Shaping a minibinder against a DUF86 domain-containing protein

The site on this DUF86 domain-containing protein posed a mixed chemical problem. A target helix displayed greasy side chains among polar and charged ones, while a neighbouring loop exposed backbone groups able to form hydrogen bonds. A binder had to cover the first surface without leaving the second short of partners.

The target sequence was: MNPFEKDKIVNLFKEFGEAVSKLKSLSMCEKKMFLSSFEKIDSAKYNFIVAIEAAIDICNHIISKERLGAPKDYAEVFKVMHKAGVFPSQFLESLVQMAKFRNLLVHLYWKVNDEMVYDILQKNLVDFDKFENYMKIYLRVYLHERSAHQSLYHSTRNRI

The starting minibinder, 78 residues long, was: SVRAELARVVAELKREAEKQGTEEAAAVVRFVSAVAETDLDKIAAEAFASLASNLIRKVRNPSFKRKLRRIRSLLRQI

Computed backbone of the complex, before any changes:
């Protein structure tokens, strides 16, 4: 195994966390202030795309390494991870909506409703925290056999 | 307490599974070891409960199933 492939998942979690942190900062803005600032709106849309893409890339890394299937779209990626026991059915529903939102942002960027973006900032950022925690617990169970992934777990604990 | 009972059942299942050389026993040991080594907040407990459900479906040993169901129940009370 290429040692740089083992470091790939750590970098993906870092990219994910940085995007989520920026979204959390943006969520503190009052609605009127947010909706009047194209910079804030575009920053939110961009960081949603980055966060969701990083989440998908984390899942695909695991799916590939554990040979869990060959998903053909983002919703299927999350369904495969649910089948592997990573997260419960109710949370899968949230992740599928996240995949749909990412598709809307990527394909219809300028038509996305700005109030919908603000509502997601207010209501759904906890889903990114849940995703990260579910994934790290899953990896802890698998990392018990593989010392190279132990540093990922220790790095996560140090951020708490 | 829930956490004390969880620790007791986790330790019992770990000892039982360590006596067996099967692949399912190794999977059970990995799971219960991770539970024992993790500081359990509500999200971590929910994640382990979800993994327990998957493992319960896969193991054939009735004692493993019973203890895993007990662990899952306790995790859901955190």
């Amino acid at each position: 195994m290429n040692p740089f492939e083992k470091d790939k998942i750590v970098n993906l979690f870092k990219e994910f966390g940085e995007a989520v942190s920026k979204l959390k900062s943006l969520s503190m803005c009052e609605k009127k202030m947010f909706l009047s600032s194209f910079e804030k709106i575009d920053s939110a849309k961009y960081n949603f795309i980055v966060a969701i893409e990083a989440a998908i890339d984390i899942c695909n890394h695991i799916i590939s390494k554990e040979r869990l299937g060959a998903p053909k779209d983002y919703a299927e990626v999350f369904k495969v991870m649910h089948k592997a026991g990573v997260f419960p059915s109710q949370f899968l529903e949230s992740l599928v909506q996240m995949a749909k939102f990412r598709n809307l942002l990527v394909h219809l960027y300028w038509k996305v409703n700005d109030e919908m973006v603000y509502d997601i900032l207010q209501k759904n950022l906890v889903d990114f925290d849940k995703f990260e925690n579910y994934m790290k617990i899953y990896l802890r169970v698998y990392l018990h056999e593989r010392s190279a992934h132990q540093s990922l777990y220790h790095s996560t604990r140090n951020r708490i | 307490s829930v956490r004390a009972e969880l620790a007791r059942v986790v330790a019992e299942l770990k000892r039982e599974a360590e006596k067996q050389g099967t692949e399912e026993a190794a999977a059970v040991v990995r799971f219960v070891s991770a539970v024992a080594e993790t500081d359990l907040d509500k999200i971590a407990a929910e994640a382990f409960a979800s993994l327990a459900s998957n493992l319960i479906r896969k193991v054939r040993n009735p004692s493993f199933k019973r203890k895993l169901r007990r662990i899952r129940s306790l995790l859901r009370q955190i």

Every structure described here was modelled, and every gain or loss in binding was estimated by computation, not measured. Residues numbered above 78 belong to the target, and all others to the binder.

At the start, the binder's second helix and the loop after it lay along target residues R140, V141, H144 and E145. Its third helix covered N133, Y134, I137 and Y138 and reached the target's loop around G85. Each new design was built from the running best and compared with it.

The first design combined I43G, L51I and F64Y, and was predicted to bind more tightly than the start. In the third helix, I43 had rested against N133, whereas glycine formed a backbone hydrogen bond to it. I51 kept leucine's backbone bond with G85 and its contacts with I137 and Y138, but traded packing against G85 for nonpolar contact with V141. Position 64, in the fourth helix, stayed off the interface. No change could be credited alone, and all three were carried forward.

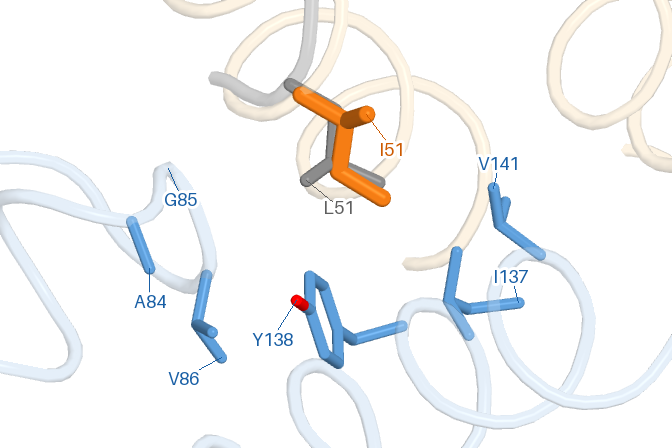
L51I beside target G85, I137, Y138 and V141, with the old side chain gray, the new one orange and target residues blue. The close-ups each come from a single predicted structure, whose polar contacts are dashed; some don't hold up in repeat predictions, and the text doesn't count them.

D39E, in the loop before the third helix, and R76E, in the fourth helix, together scored above the running best. Neither position had a lasting contact with the target before or after. The binder became more negative, but the contacts did not explain the gain. Both changes were kept.

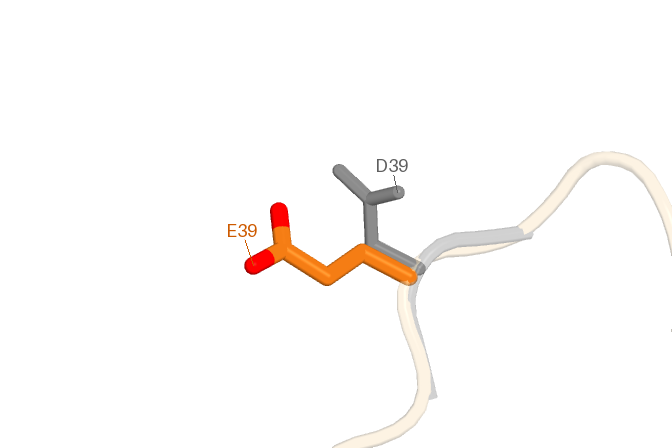
D39E, with no target residue near enough to be drawn.

The combination of R30V, F48K and I51L came out far behind in the prediction, and no reliable binding arrangement emerged. R30, in the second helix, had formed a salt bridge with E145, which valine could not supply. F48 had covered I137 and V141, so lysine probably brought a charge onto greasy surface. Leucine at 51 had already been accommodated in the starting design, making it the least likely cause.

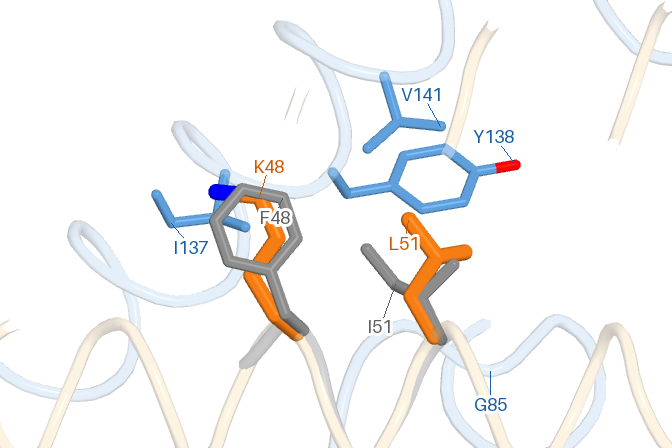
I51L and F48K, overlaid on the earlier design's pose, near target G85, I137, Y138 and V141.

A34L with E37T, both in the second helix, was expected to reduce affinity sharply, and the complex could not be modelled with confidence. A34 had sat against V141, where leucine may have been too bulky. E37 had hydrogen-bonded to H144 and paired with R157, roles ill suited to a short, neutral threonine.

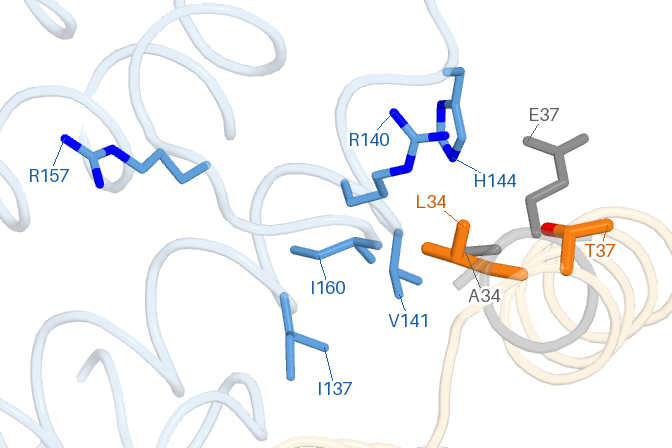
A34L and E37T near target R140, V141, H144 and R157.

A design carrying G43Y and I51Y scored far below the running best. Y43 lay against V126, K130 and N133 but lacked glycine's backbone bond. Y51 still touched Y138 and V141, yet gave up I137 and the backbone bond with G85, and F48 lost contact with V141. The large rings may have held the third helix away from its hydrogen-bonding partners.

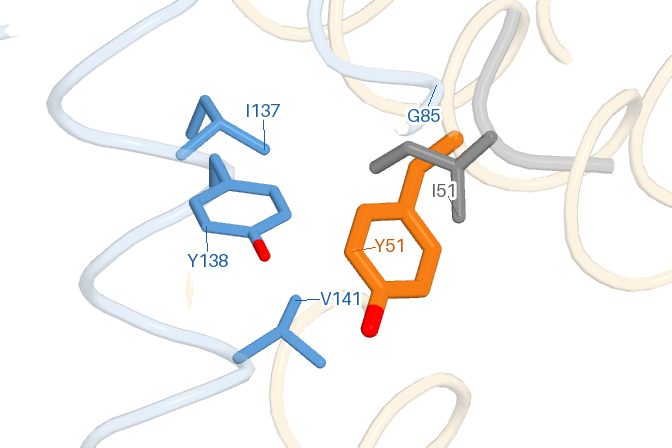
I51Y among target G85, I137, Y138 and V141.

The single change V29R, in the second helix, was expected to enhance affinity. Valine had made no persistent contact, whereas the long, positive arginine reached E145 and formed a salt bridge, the likely source of the gain. A34 also picked up contact with R140. This design became the running best.

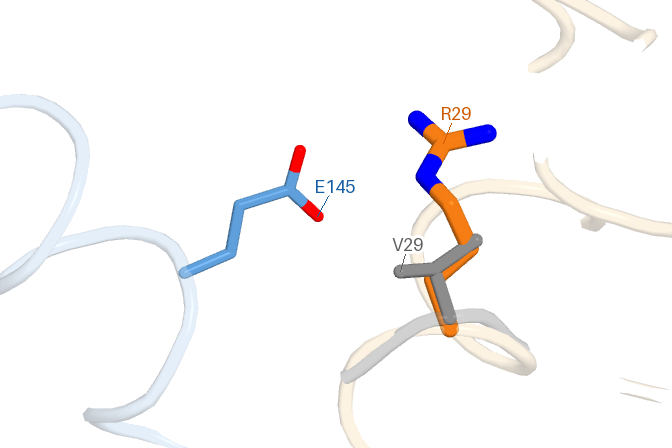
V29R beside target E145.

With A44L alone, the binder was predicted to bind much more weakly, and its placement became uncertain. Alanine's methyl group had rested on I137 from the third helix. Leucine was equally compatible with a nonpolar partner, so lack of room was the more plausible explanation.

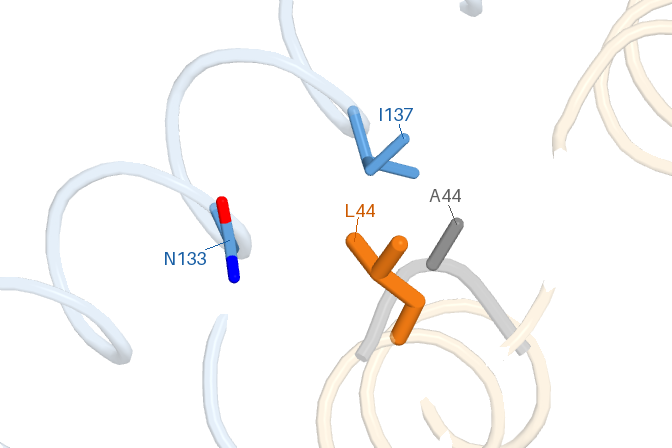
A44L beside target N133 and I137.

Pairing E37M with A47I put the design far behind in the prediction, without a dependable model of the complex. Methionine could not reproduce glutamate's hydrogen bond to H144. A47, in the third helix, had fitted against Y134 and I137, where a branched isoleucine may have been crowded. Either change could have been responsible.

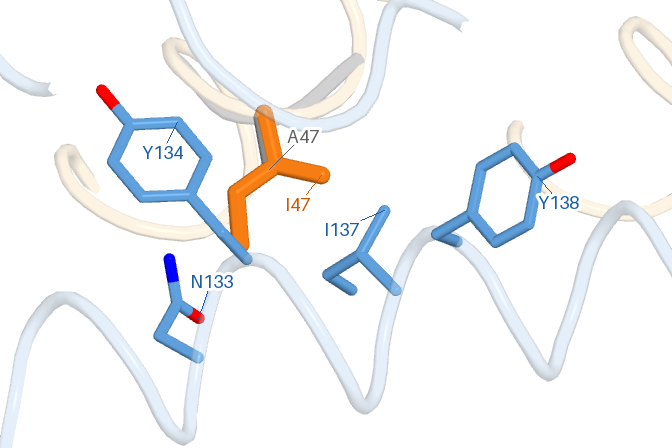
A47I, overlaid on the earlier design's pose, near target N133, Y134, I137 and Y138.

A44K scored far below the running best. Lysine still touched I137, but the hydrogen bonds from G43 to N133, I51 to G85 and N54 to K83 disappeared. New ones joined S50 to the backbone of V86 and N54 to that of A84. This rearrangement suggested that the longer side chain had shifted the helix, consistent with tight space at position 44.

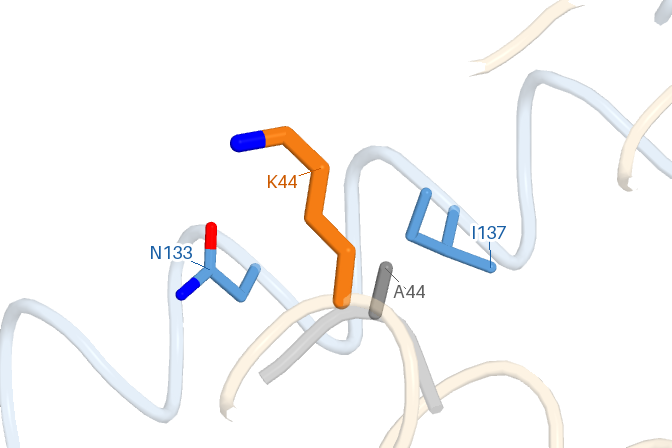
A44K beside target N133 and I137.

E37Y, A44P and A47K together were expected to reduce affinity greatly, and left no convincing bound structure. Tyrosine replaced the glutamate that bonded to H144, proline risked distorting the third helix over I137, and lysine put a long, charged chain where alanine had met Y134 and I137. Their effects could not be separated.

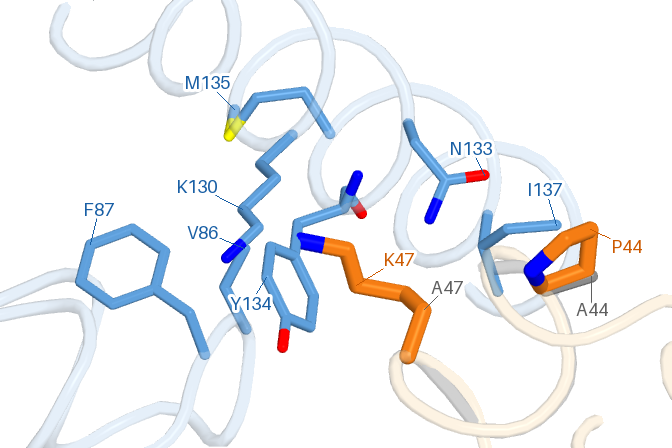
A47K and A44P, overlaid on the earlier design's pose, near target F87, N133, Y134 and I137.

The design with R30Q was predicted to bind more weakly. In the running best, R30 lay against V141 and E145, although close to the like charge of R146. Glutamine removed that potential repulsion but only grazed V141 and Y142. Arginine's reach and packing apparently outweighed its awkward neighbour.

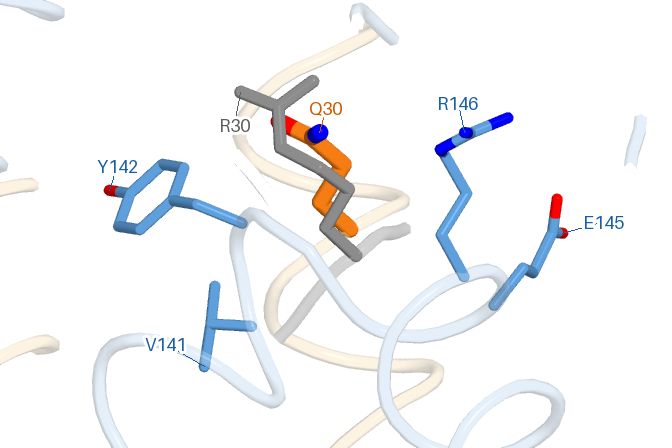
R30Q near target V141, Y142, E145 and R146.

A26L, R29L and A47M came out far behind as a group, with no trustworthy placement on the target. A26, in the second helix, had only brushed E145. Leucine at 29 could not maintain the salt bridge to that residue, and methionine at 47 may have overfilled the space beside Y134 and I137.

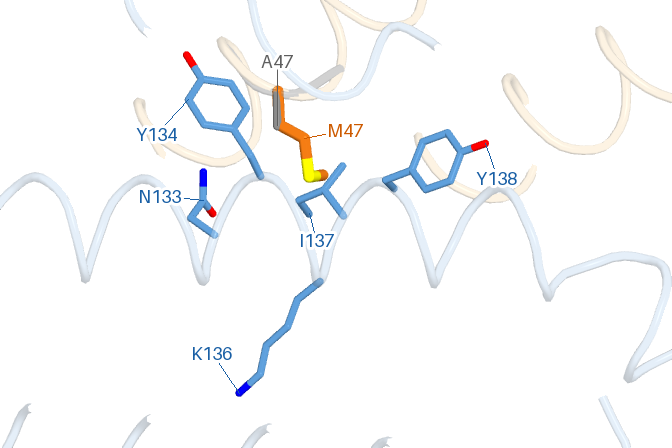
A47M, overlaid on the earlier design's pose, near target N133, Y134, I137 and Y138.

The set A26V, G43S and E46M scored below the running best. V26 lost alanine's faint contact with E145. S43 preserved the backbone bond to N133, and M46, in the third helix, skimmed Y134 much as glutamate had. These small differences did not clearly account for the decline.

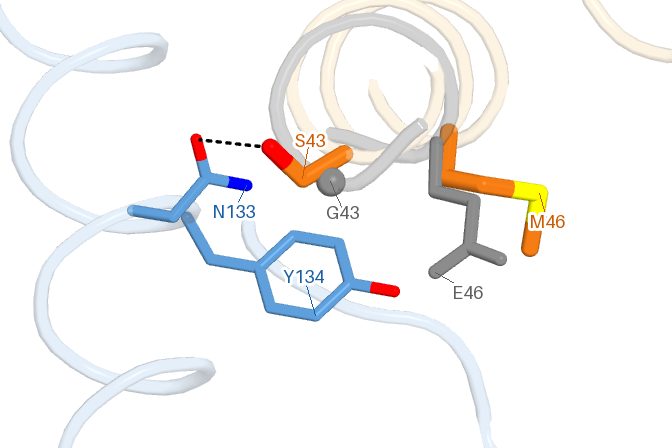
G43S and E46M beside target N133 and Y134.

Much weaker binding was predicted for A34I, F48Y and N54R, whose complex could not be reliably modelled. Isoleucine added bulk where A34 met R140 and V141, and tyrosine added a hydroxyl to the ring covering I137 and V141. N54, in the third helix, had bonded to the K83 backbone while nestling against A84 and G85, a fit that the longer arginine might not have matched.

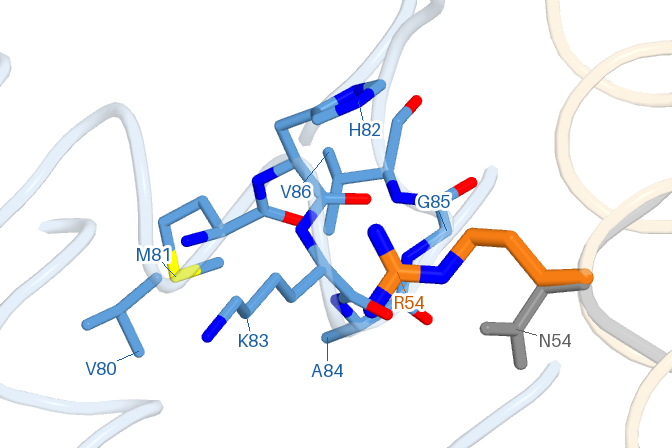
N54R, overlaid on the earlier design's pose, near target K83, A84 and G85.

A26L with F31Y, both in the second helix, was expected to reduce affinity. L26 exchanged a glancing contact with E145 for packing against H149, and Y31 met V141 more fully than phenylalanine had. Added contact thus did not ensure a better prediction, and the reason for the loss remained unclear.

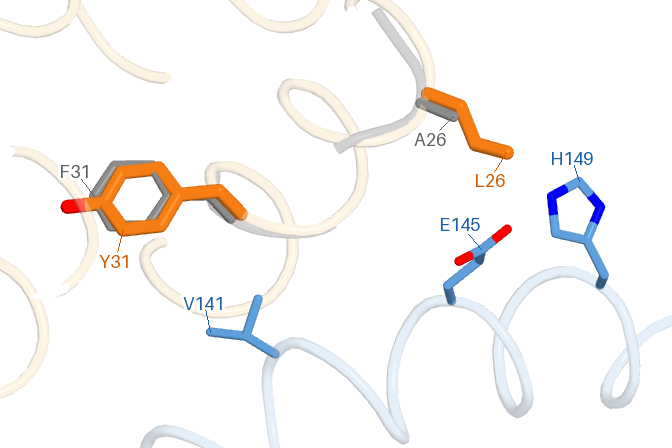
A26L and F31Y near target V141, E145 and H149.

On its own, S50F came out far behind in the prediction. Serine, in the third helix, had hydrogen-bonded to the backbones of G85 and F87. Phenylalanine spread across G85, V86, F87, P88 and Y134 but could not make those bonds. E46 gained packing with Y134 and N54 a bond to G85, while S33 lost its contact with H144 and E37 its bond to it. The ring appeared to have disturbed even the far side of the interface.

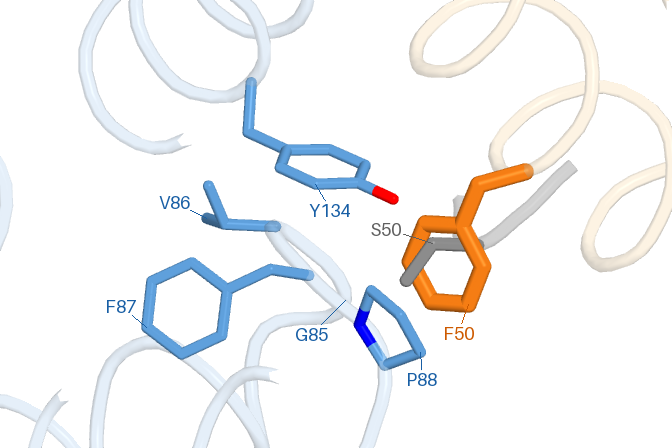
S50F against target G85, V86, F87, P88 and Y134.

R29Q with S50Q scored far below the running best. Q29 lost the salt bridge to E145. Q50 touched the same residues as phenylalanine had and kept a bond to G85, but not to F87. The S33 contact with H144 and the G43 bond to N133 also vanished. Polarity alone seemed insufficient at position 50, although the lost salt bridge confounded that reading.

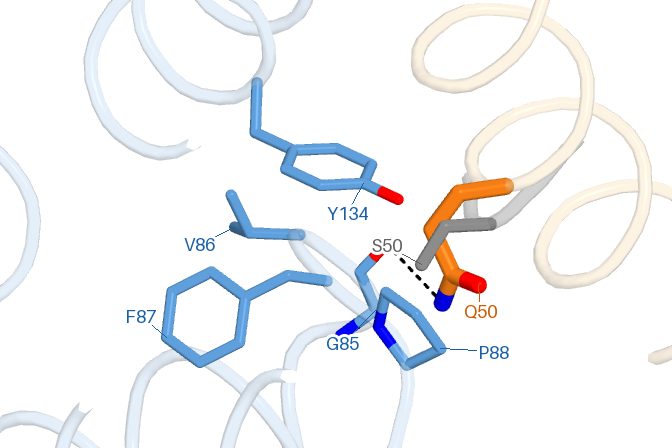
S50Q against target G85, V86, F87, P88 and Y134.

The best design overall was the one that introduced V29R, carrying I43G, L51I, F64Y, D39E and R76E with it. It was predicted to bind much more tightly than the start, through a confidently modelled interface.

Its sequence was: SVRAELARVVAELKREAEKQGTEEAAAVRRFVSAVAETELDKGAAEAFASIASNLIRKVRNPSYKRKLRRIRSLLEQI

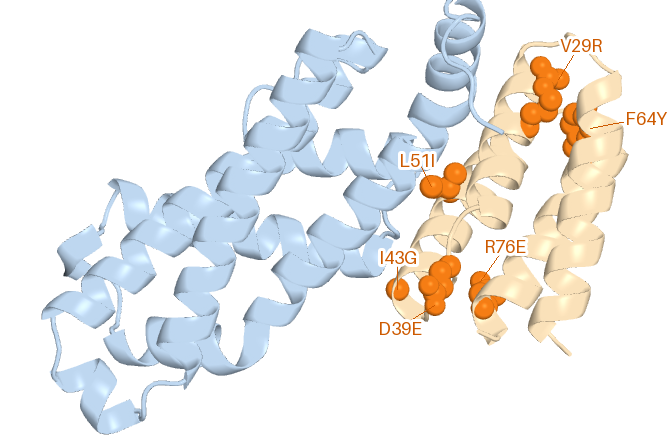
The final complex, with the target pale blue, the binder pale orange and side chains differing from the start as orange spheres.

For this target, the predictions favored a close-fitting nonpolar centre, with alanine at binder position 44 against I137, and F48 and I51 over I137 and V141. Alanines at 34 and 47 and glycine at 43 suited the same pattern, though these were tested only alongside other changes. The target's loop was best served by a small hydrogen-bonding serine at 50, with N54 and the backbone of I51 completing the contacts. Along the polar edge, the predictions favored arginine at 29 for E145 and at 30 for packing, with E37 and T38 retained as partners for H144 and R140. They disfavored long side chains at 44 and 50 and, less certainly, added bulk or charge elsewhere in the centre, especially where broader contact came at the cost of hydrogen bonds to the target's backbone.